# Substitutions in a minibinder against a winged helix-turn-helix protein

The target is an ArnR1-like winged helix-turn-helix domain-containing protein from Caldivirga.

Target sequence: MVRRRSRVEIIMEILEYLSEGCSKPTKMSMALNLAYDRLDQMLQQLRGNGLVTYDGDSFCITHKGLELLREYQRFRRLAKSLGIDL

Starting binder, the first template: GKKGPSELYLNPEKFKDPELNKKYEEVRKKHAEGEDPEKIEEELEEVIEEAMEFLEPVIEEFLERAKKRLGIELPKEEVRYLFHFHLYFYLSNQ

Folding the sequences together gives this model.
């Protein structure tokens, strides 16, 4: 069975990756195993929603992006407390 | 490994809810006994859908908090798909 990541899963992977520091899209494409064009499209959407910024060289997560990542992690912990390990 | 359906390895003891875990363990037993792989996939899907019912209020709270606190609307079906997909891979060791 071919594994396919949902759009939300990819968003959270991008945010988690950038939570460790700013990064260039080419490095992110390799690290996240995403085609460059798909990654760029998603980065522009995240930028438009204020979840990341671009300084002309690298993307960086914003406070809003960090808060979304933390909310997602909170709900994963809640699911685990209900006995469903995600 | 295993022939045909043996590409599907079902991880033991995945659920803390006793009734749900009992249903999952019944699927594992049928799989180990060589039950039809298509039937095993169907029954695993039923277990996963029941598990998703436990997650429904958690998913709704996540979506509501993202919207209210951050102004971000995430598609519910994509969030459901993420959790469903994650459950399938953890249960089937994929």
């Amino acid at each position: 069975m071919v594994r396919r990541r949902s759009r939300v899963e990819i968003i959270m992977e991008i945010l988690e990756y950038l939570s460790e520091g700013c990064s260039k899209p080419t490095k992110m494409s390799m690290a996240l195993n995403l085609a460059y064009d798909r990654l760029d499209q998603m980065l522009q959407q995240l930028r438009g929603n204020g979840l990341v910024t671009y300084d002309g060289d690298s993307f960086c997560i914003t406070h809003k992006g960090l808060e979304l990542l933390r909310e997602y992690q909170r709900f994963r912990r809640l699911a685990k407390s209900l006995g469903i390990d995600l | 490994g295993k022939k045909g359906p043996s590409e599907l390895y079902l991880n033991p003891e995945k659920f803390k809810d006793p009734e749900l875990n009992k249903k999952y363990e019944e699927v594992r037993k049928k799989h180990a006994e060589g039950e039809d792989p298509e039937k095993i996939e169907e029954e695993l899907e039923e277990v996963i859908e029941e598990a998703m019912e436990f997650l429904e209020p958690v998913i709704e709270e996540f979506l509501e908090r993202a919207k209210k606190r951050l102004g971000i609307e995430l598609p519910k079906e994509e969030v459901r798909y993420l959790f469903h997909f994650h459950l399938y891979f953890y249960l089937s060791n994929q």

Nothing here has been measured: every structure and every effect on binding is a model's prediction.

## L82F

Problem: L82, on the binder's third helix, rests against target V8, E9 and Y72. Is L82F a neutral change for predicted binding?

Solution: No, it is predicted to be detrimental. The variant cannot be placed reliably on the target, so contacts offer no explanation. The template keeps leucine.

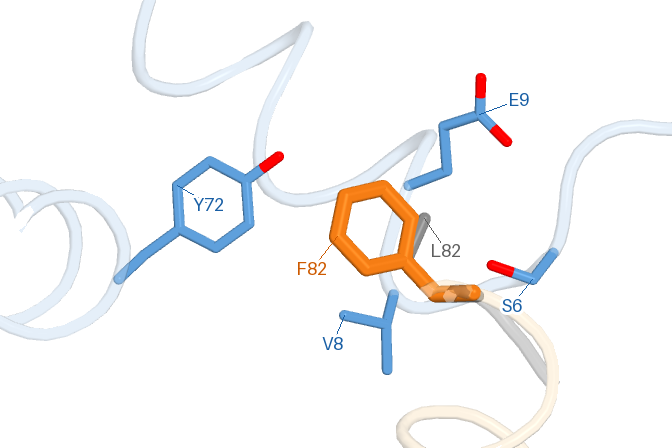
L82F beside target S6, V8, E9 and Y72, with the old side chain gray, the new one orange and target residues blue. Each close-up shows one of several predicted models, with close polar atoms joined by dashes; the description keeps to bonds found in a majority of the models.

## F85Y

Problem: One turn along, binder F85 lies against target R3. Would you expect F85Y to help the binder engage?

Solution: No, modelled engagement seems unaffected. Tyrosine keeps the R3 contact, presumably because the ring is preserved. Binder E78 gains a salt bridge to target R7 without evident benefit, and the template is unchanged.

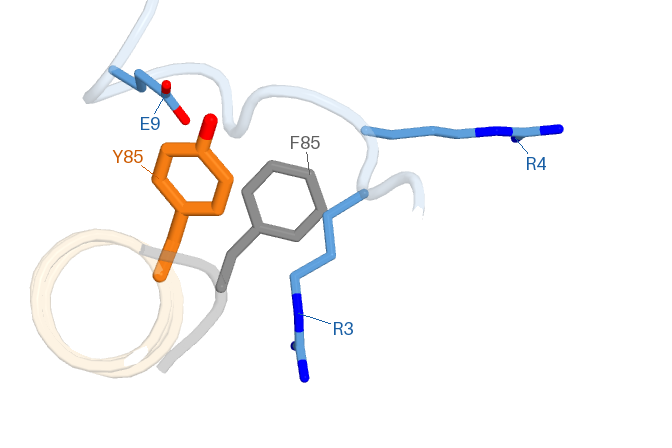
F85Y with target R3, R4 and E9.

## Y81E

Problem: Binder Y81, also on helix 3, only grazes target S6. What is the predicted binding outcome of Y81E?

Solution: No meaningful shift. The ring probably contributes little, although the variant's pose is too uncertain to show what glutamate does. Tyrosine stays.

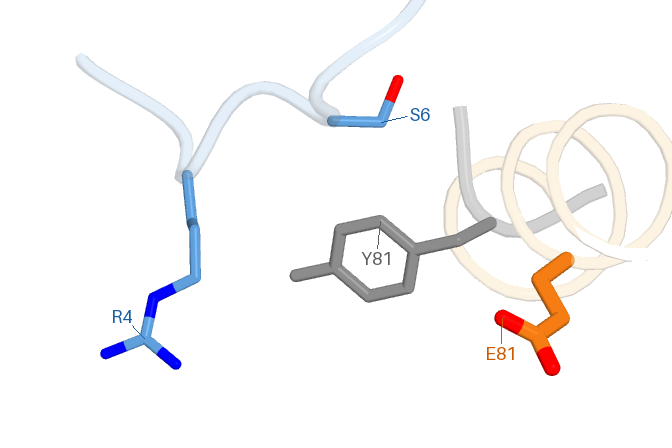
Y81E with target R4 and S6.

## Y90E

Problem: Late in helix 3, binder Y90 brushes target D85. Is Y90E neutral as far as binding goes?

Solution: Yes, it is predicted to be neutral. Glutamate forms a salt bridge with target K80, and binder E78 hydrogen-bonds to the backbone of target V8. However, binder E61 loses its bridge to target R74, so gains and losses may cancel. The substitution is not kept.

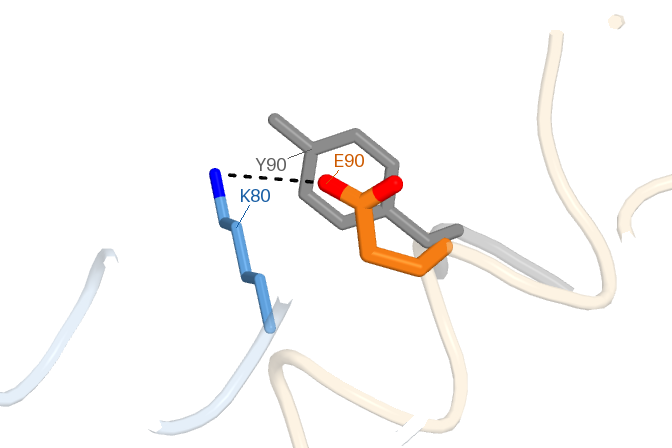
Y90E with target K80, the old binder superposed on the new pose.

## F89Y

Problem: Binder F89, on helix 3, has no lasting contact with the target. Would you expect F89Y to help?

Solution: No, predicted engagement is about the same. Tyrosine finds no steady partner either, which likely leaves its hydroxyl nothing to contribute. The template stands.

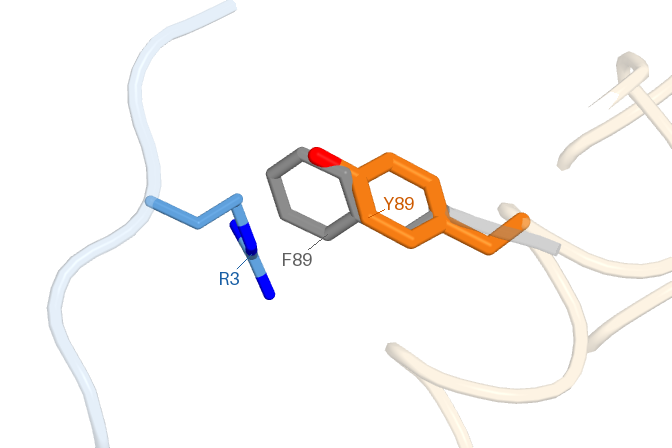
F89Y with target R3.

## E13Q

Problem: E13 sits in a binder loop without a consistent target contact. What is the binding outcome of E13Q?

Solution: A predicted improvement. Q13 hydrogen-bonds to the backbone of target G83, while binder K16 trades its packing against G83 for a backbone-to-backbone hydrogen bond with target L82. Unlike a carboxylate, an amide can donate a hydrogen bond, which may help secure the loop here. This variant becomes the template.

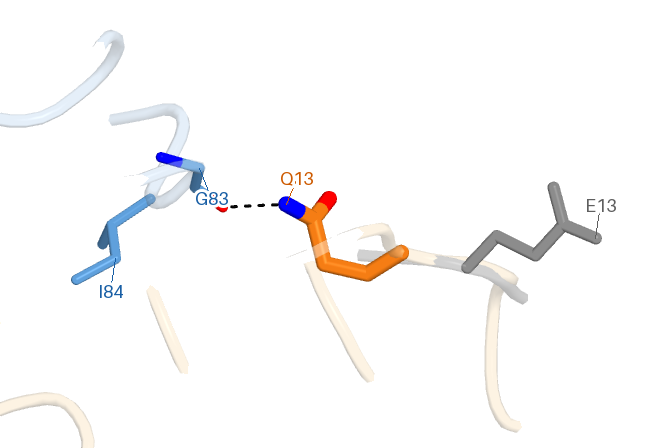
E13Q with target G83 and I84.

## F15D, F62L and L74F

Problem: In the binder's loops, F15 leans on target I84 and L74 skims target M12. On helix 2, binder F62 meets target E71, Y72 and F75. Are F15D, F62L and L74F together neutral?

Solution: No, they are predicted to be highly detrimental, and no reliable pose emerges. Placing a charge beside I84 or removing the ring at 62 could spoil hydrophobic packing, but no substitution can be singled out. All are dropped.

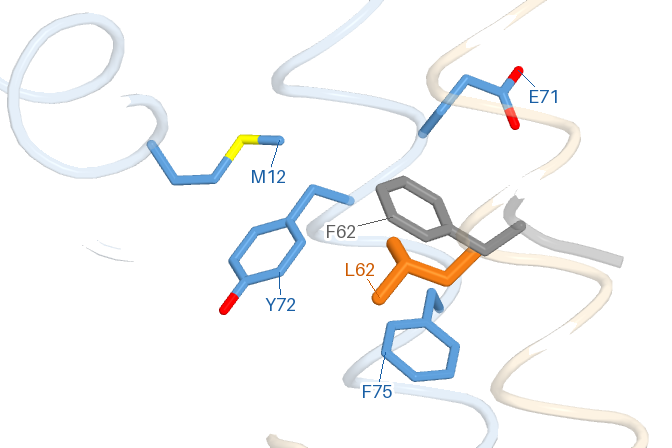
F62L with target M12, E71, Y72 and F75, the variant superposed on the template's pose.

## V58L

Problem: Binder V58, on helix 2, contacts target F75 and L78. Would you expect V58L to help engagement?

Solution: Yes, it is predicted to help greatly. Leucine has the same partners, and its longer reach plausibly fills this hydrophobic patch more snugly. The gain comes even though binder I72 loses contact with target L68, and binder L82 with target Y72. V58L joins the template.

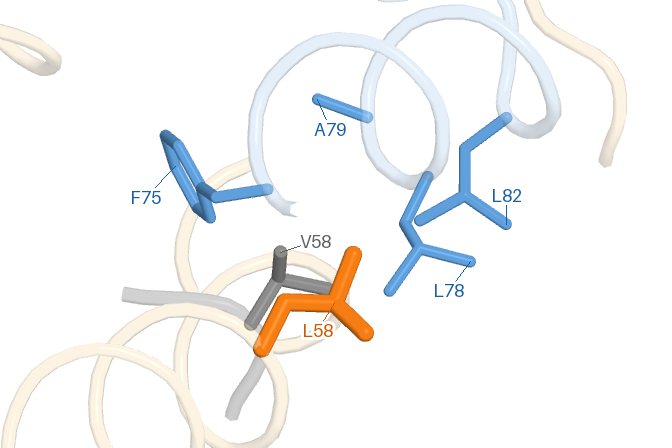
V58L with target F75, L78, A79 and L82.

## I72Y

Problem: In the loop after helix 2, binder I72 nestles against target N49, L51 and K64. What is the binding outcome of I72Y?

Solution: A predicted reduction. Tyrosine contacts target N49 and Q45, hydrogen-bonding to the latter, but leaves L51 and K64. Binder L70 loses its packing and backbone hydrogen bond with K64, binder F62 exchanges target L68 for M12, and binder R69 gains packing against target E67 and L68. The bulkier ring may shift the loop at a cost the new contacts cannot repay. Isoleucine stays.

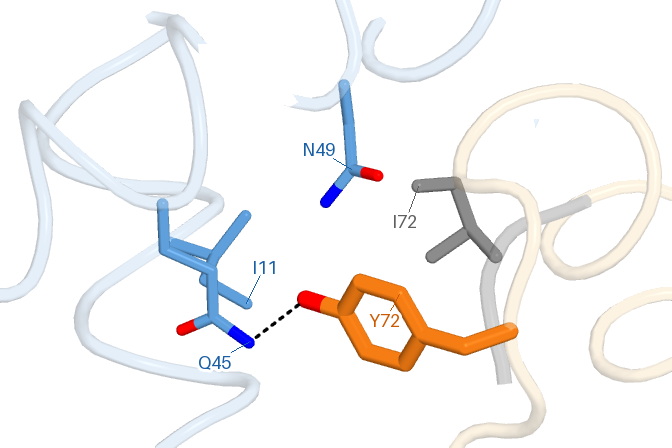
I72Y with target I11, Q45 and N49, the old binder superposed on the new pose.

## L58V, K68E and V79I

Problem: On binder helix 2, L58 presses against target F75 and L78, while K68 has no steady partner. On helix 3, V79 grazes target V8. Is combining L58V, K68E and V79I neutral?

Solution: No, computed binding is far worse. V58 keeps both partners, E68 finds none, and I79 settles against V8. Undoing the beneficial V58L is the likeliest cause, though this variant does not isolate it. The template stands.

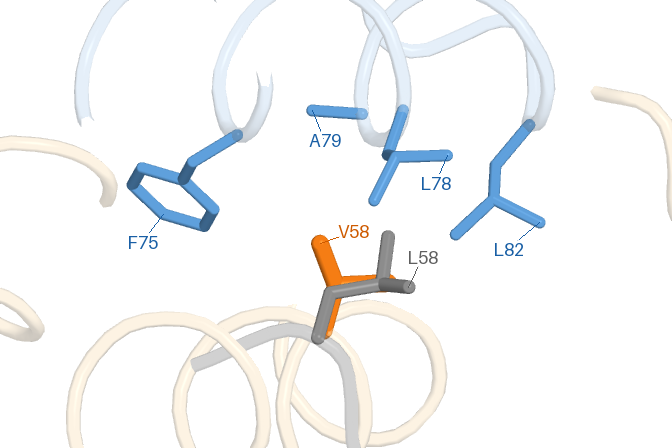
L58V with target F75, L78, A79 and L82.

## I59K, F62V and F83T

Problem: Binder I59 and F62 on helix 2 and F83 on helix 3 all touch target F75. F62 also meets target L68, E71 and Y72, and F83 meets target Y72 and L86. Would you expect I59K, F62V and F83T to help?

Solution: No, they are expected to hinder engagement severely. No dependable pose is found. Adding a charge while shrinking two aromatic side chains probably dismantles the hydrophobic cluster around F75, with each substitution's share unknown. None is kept.

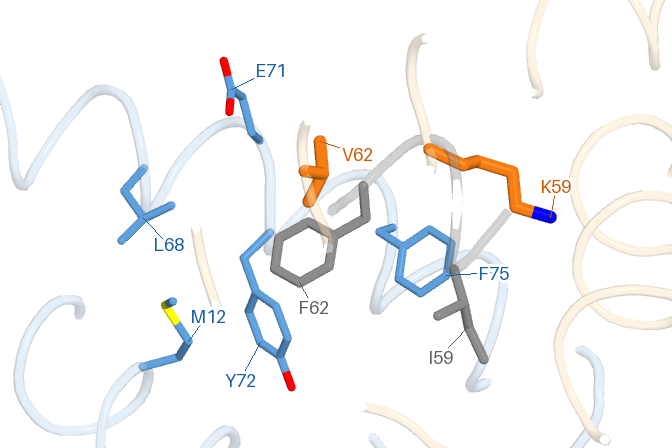
F62V and I59K with target M12, L68, E71, Y72 and F75.

## F83I and H86K

Problem: On helix 3, binder F83 touches target Y72, F75 and L86, and binder H86 hydrogen-bonds to target E9. What is the binding outcome of F83I with H86K?

Solution: A modelled improvement. I83 retains target F75 and L86. K86 gives up the hydrogen bond and lies against target L86, near the like charge of target R76. Binder E78 now contacts target V8, and binder L82 regains target Y72. The helix may seat better, though neither substitution can claim the credit alone. Both enter the template.

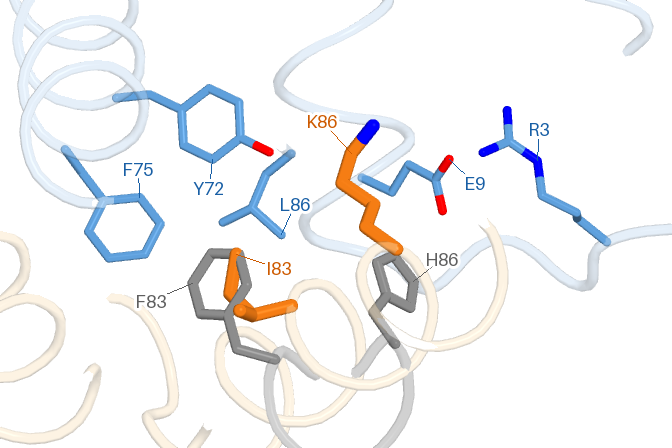
F83I and H86K with target R3, E9, Y72, F75 and L86.

## K14R, L82F and Y90K

Problem: Binder loop residue K14 brushes target G83. On helix 3, binder L82 meets target E9 and Y72, and binder Y90 meets target D85. Are K14R, L82F and Y90K together neutral?

Solution: No, they are predicted to be beneficial. R14 still only brushes G83, F82 adds target V8, and K90 stays against D85, where a positive charge may suit. Binder L87 gains target L86, while binder E78 loses V8. L82F alone is detrimental in the starting binder, so either the altered helix now accommodates the ring or the accompanying substitutions outweigh its cost. All three are carried forward.

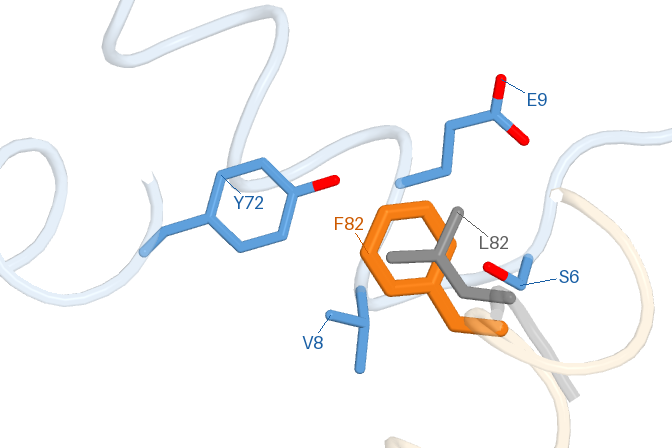
L82F with target S6, V8, E9 and Y72.

## I83G

Problem: Binder I83, on helix 3, sits against target F75 and L86. Would you expect I83G to help?

Solution: No, computed engagement seems unaffected. Glycine scarcely reaches L86, and binder F85 and L87 lose target R3 and L86, respectively. Meanwhile binder L55 picks up target L86, and binder L58 adds target A79 and L82, so helix 2 may compensate. The template retains isoleucine.

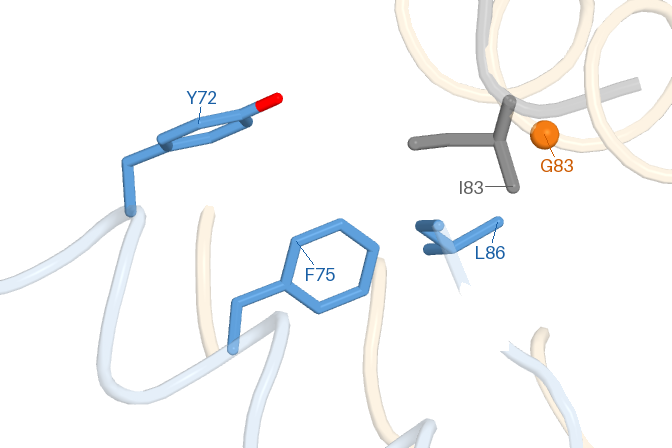
I83G with target Y72, F75 and L86.

## L58V, R65K and K90Y

Problem: On helix 2, binder L58 contacts target F75 and L78, and binder R65 lies against target E71 and the like-charged R74, forming a salt bridge with E71. On helix 3, binder K90 touches target D85. What is the binding outcome of L58V, R65K and K90Y?

Solution: A large predicted reduction. V58 and Y90 keep their partners. K65 still touches E71 and remains near R74 but loses the salt bridge, and binder L87 loses target L86. The shorter residue at 58 and the missing bridge are plausible causes that cannot be separated here. The variant is set aside.

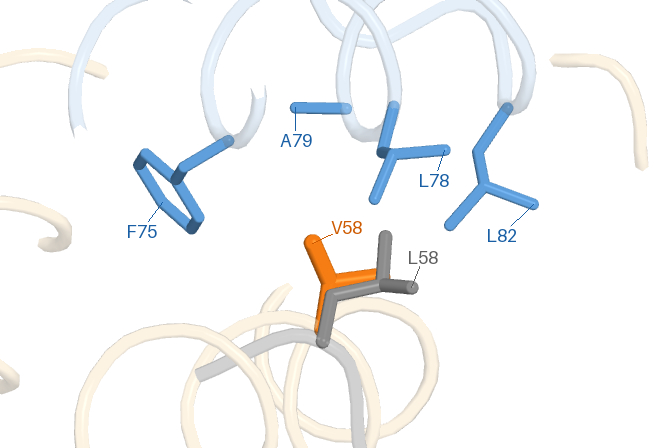
L58V with target F75, L78, A79 and L82.

## A66Y

Problem: Binder A66, on helix 2, makes only glancing contact with target L68. Is A66Y neutral for binding?

Solution: No, it is predicted to be strongly detrimental. Tyrosine packs against L68, and binder R69 against target E71, but binder I72 leaves target K64 and L68 and picks up N49. The ring appears to crowd the neighboring loop out of place. Alanine stays.

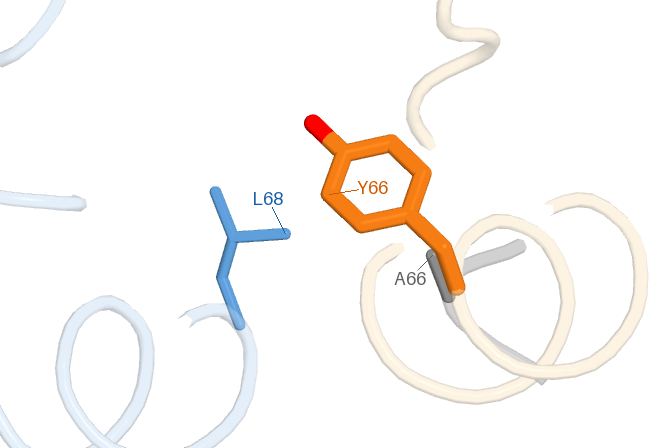
A66Y with target L68.

## What this target wants from a binder

The best design carries E13Q, K14R, V58L, L82F, F83I, H86K and Y90K. It is predicted to be far better than the starting binder, with a confidently modelled interface.

Final sequence: GKKGPSELYLNPQRFKDPELNKKYEEVRKKHAEGEDPEKIEEELEEVIEEAMEFLEPLIEEFLERAKKRLGIELPKEEVRYFIHFKLYFKLSNQ

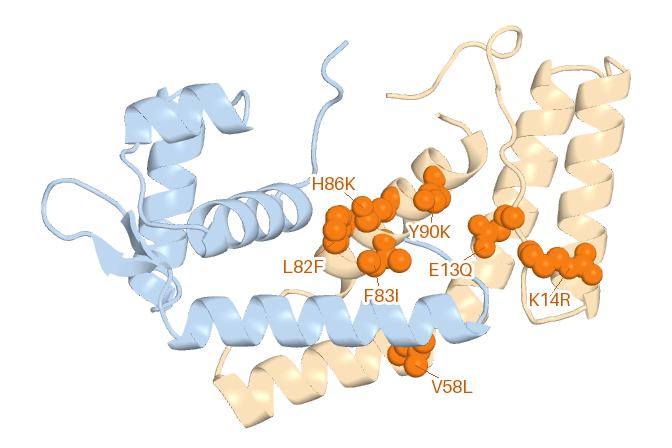
The final complex, with the target pale blue, the binder pale orange and side chains that differ from the start as orange spheres.

The predictions favor hydrophobic coverage of the target helix bearing L68, Y72, F75, L78 and A79, supplied by binder L55, L58, I59 and F62. Leucine over valine at 58 is the clearest preference, while the case for a nonpolar 59 and an aromatic 62 rests on combined substitutions. Alongside this patch, binder E61 pairs with target R74, and binder R65 and R69 with target E71.

At the target's C-terminal end, the predictions favor an amide at binder position 13 for hydrogen bonding to the backbone, with nonpolar binder F15 and L87 against target I84. On binder helix 3, I83 with K86, and F82 with K90 and the loop's R14, are supported only as sets. Binder positions 81, 83, 85, 89 and 90 each tolerate the single substitution tried.

The predictions disfavor tyrosine's bulk at binder positions 66 and 72, where alanine and isoleucine leave the loop against target K64. They also disfavor combinations that put charge into hydrophobic contacts while removing aromatic rings. A new contact is best judged together with the contacts it displaces.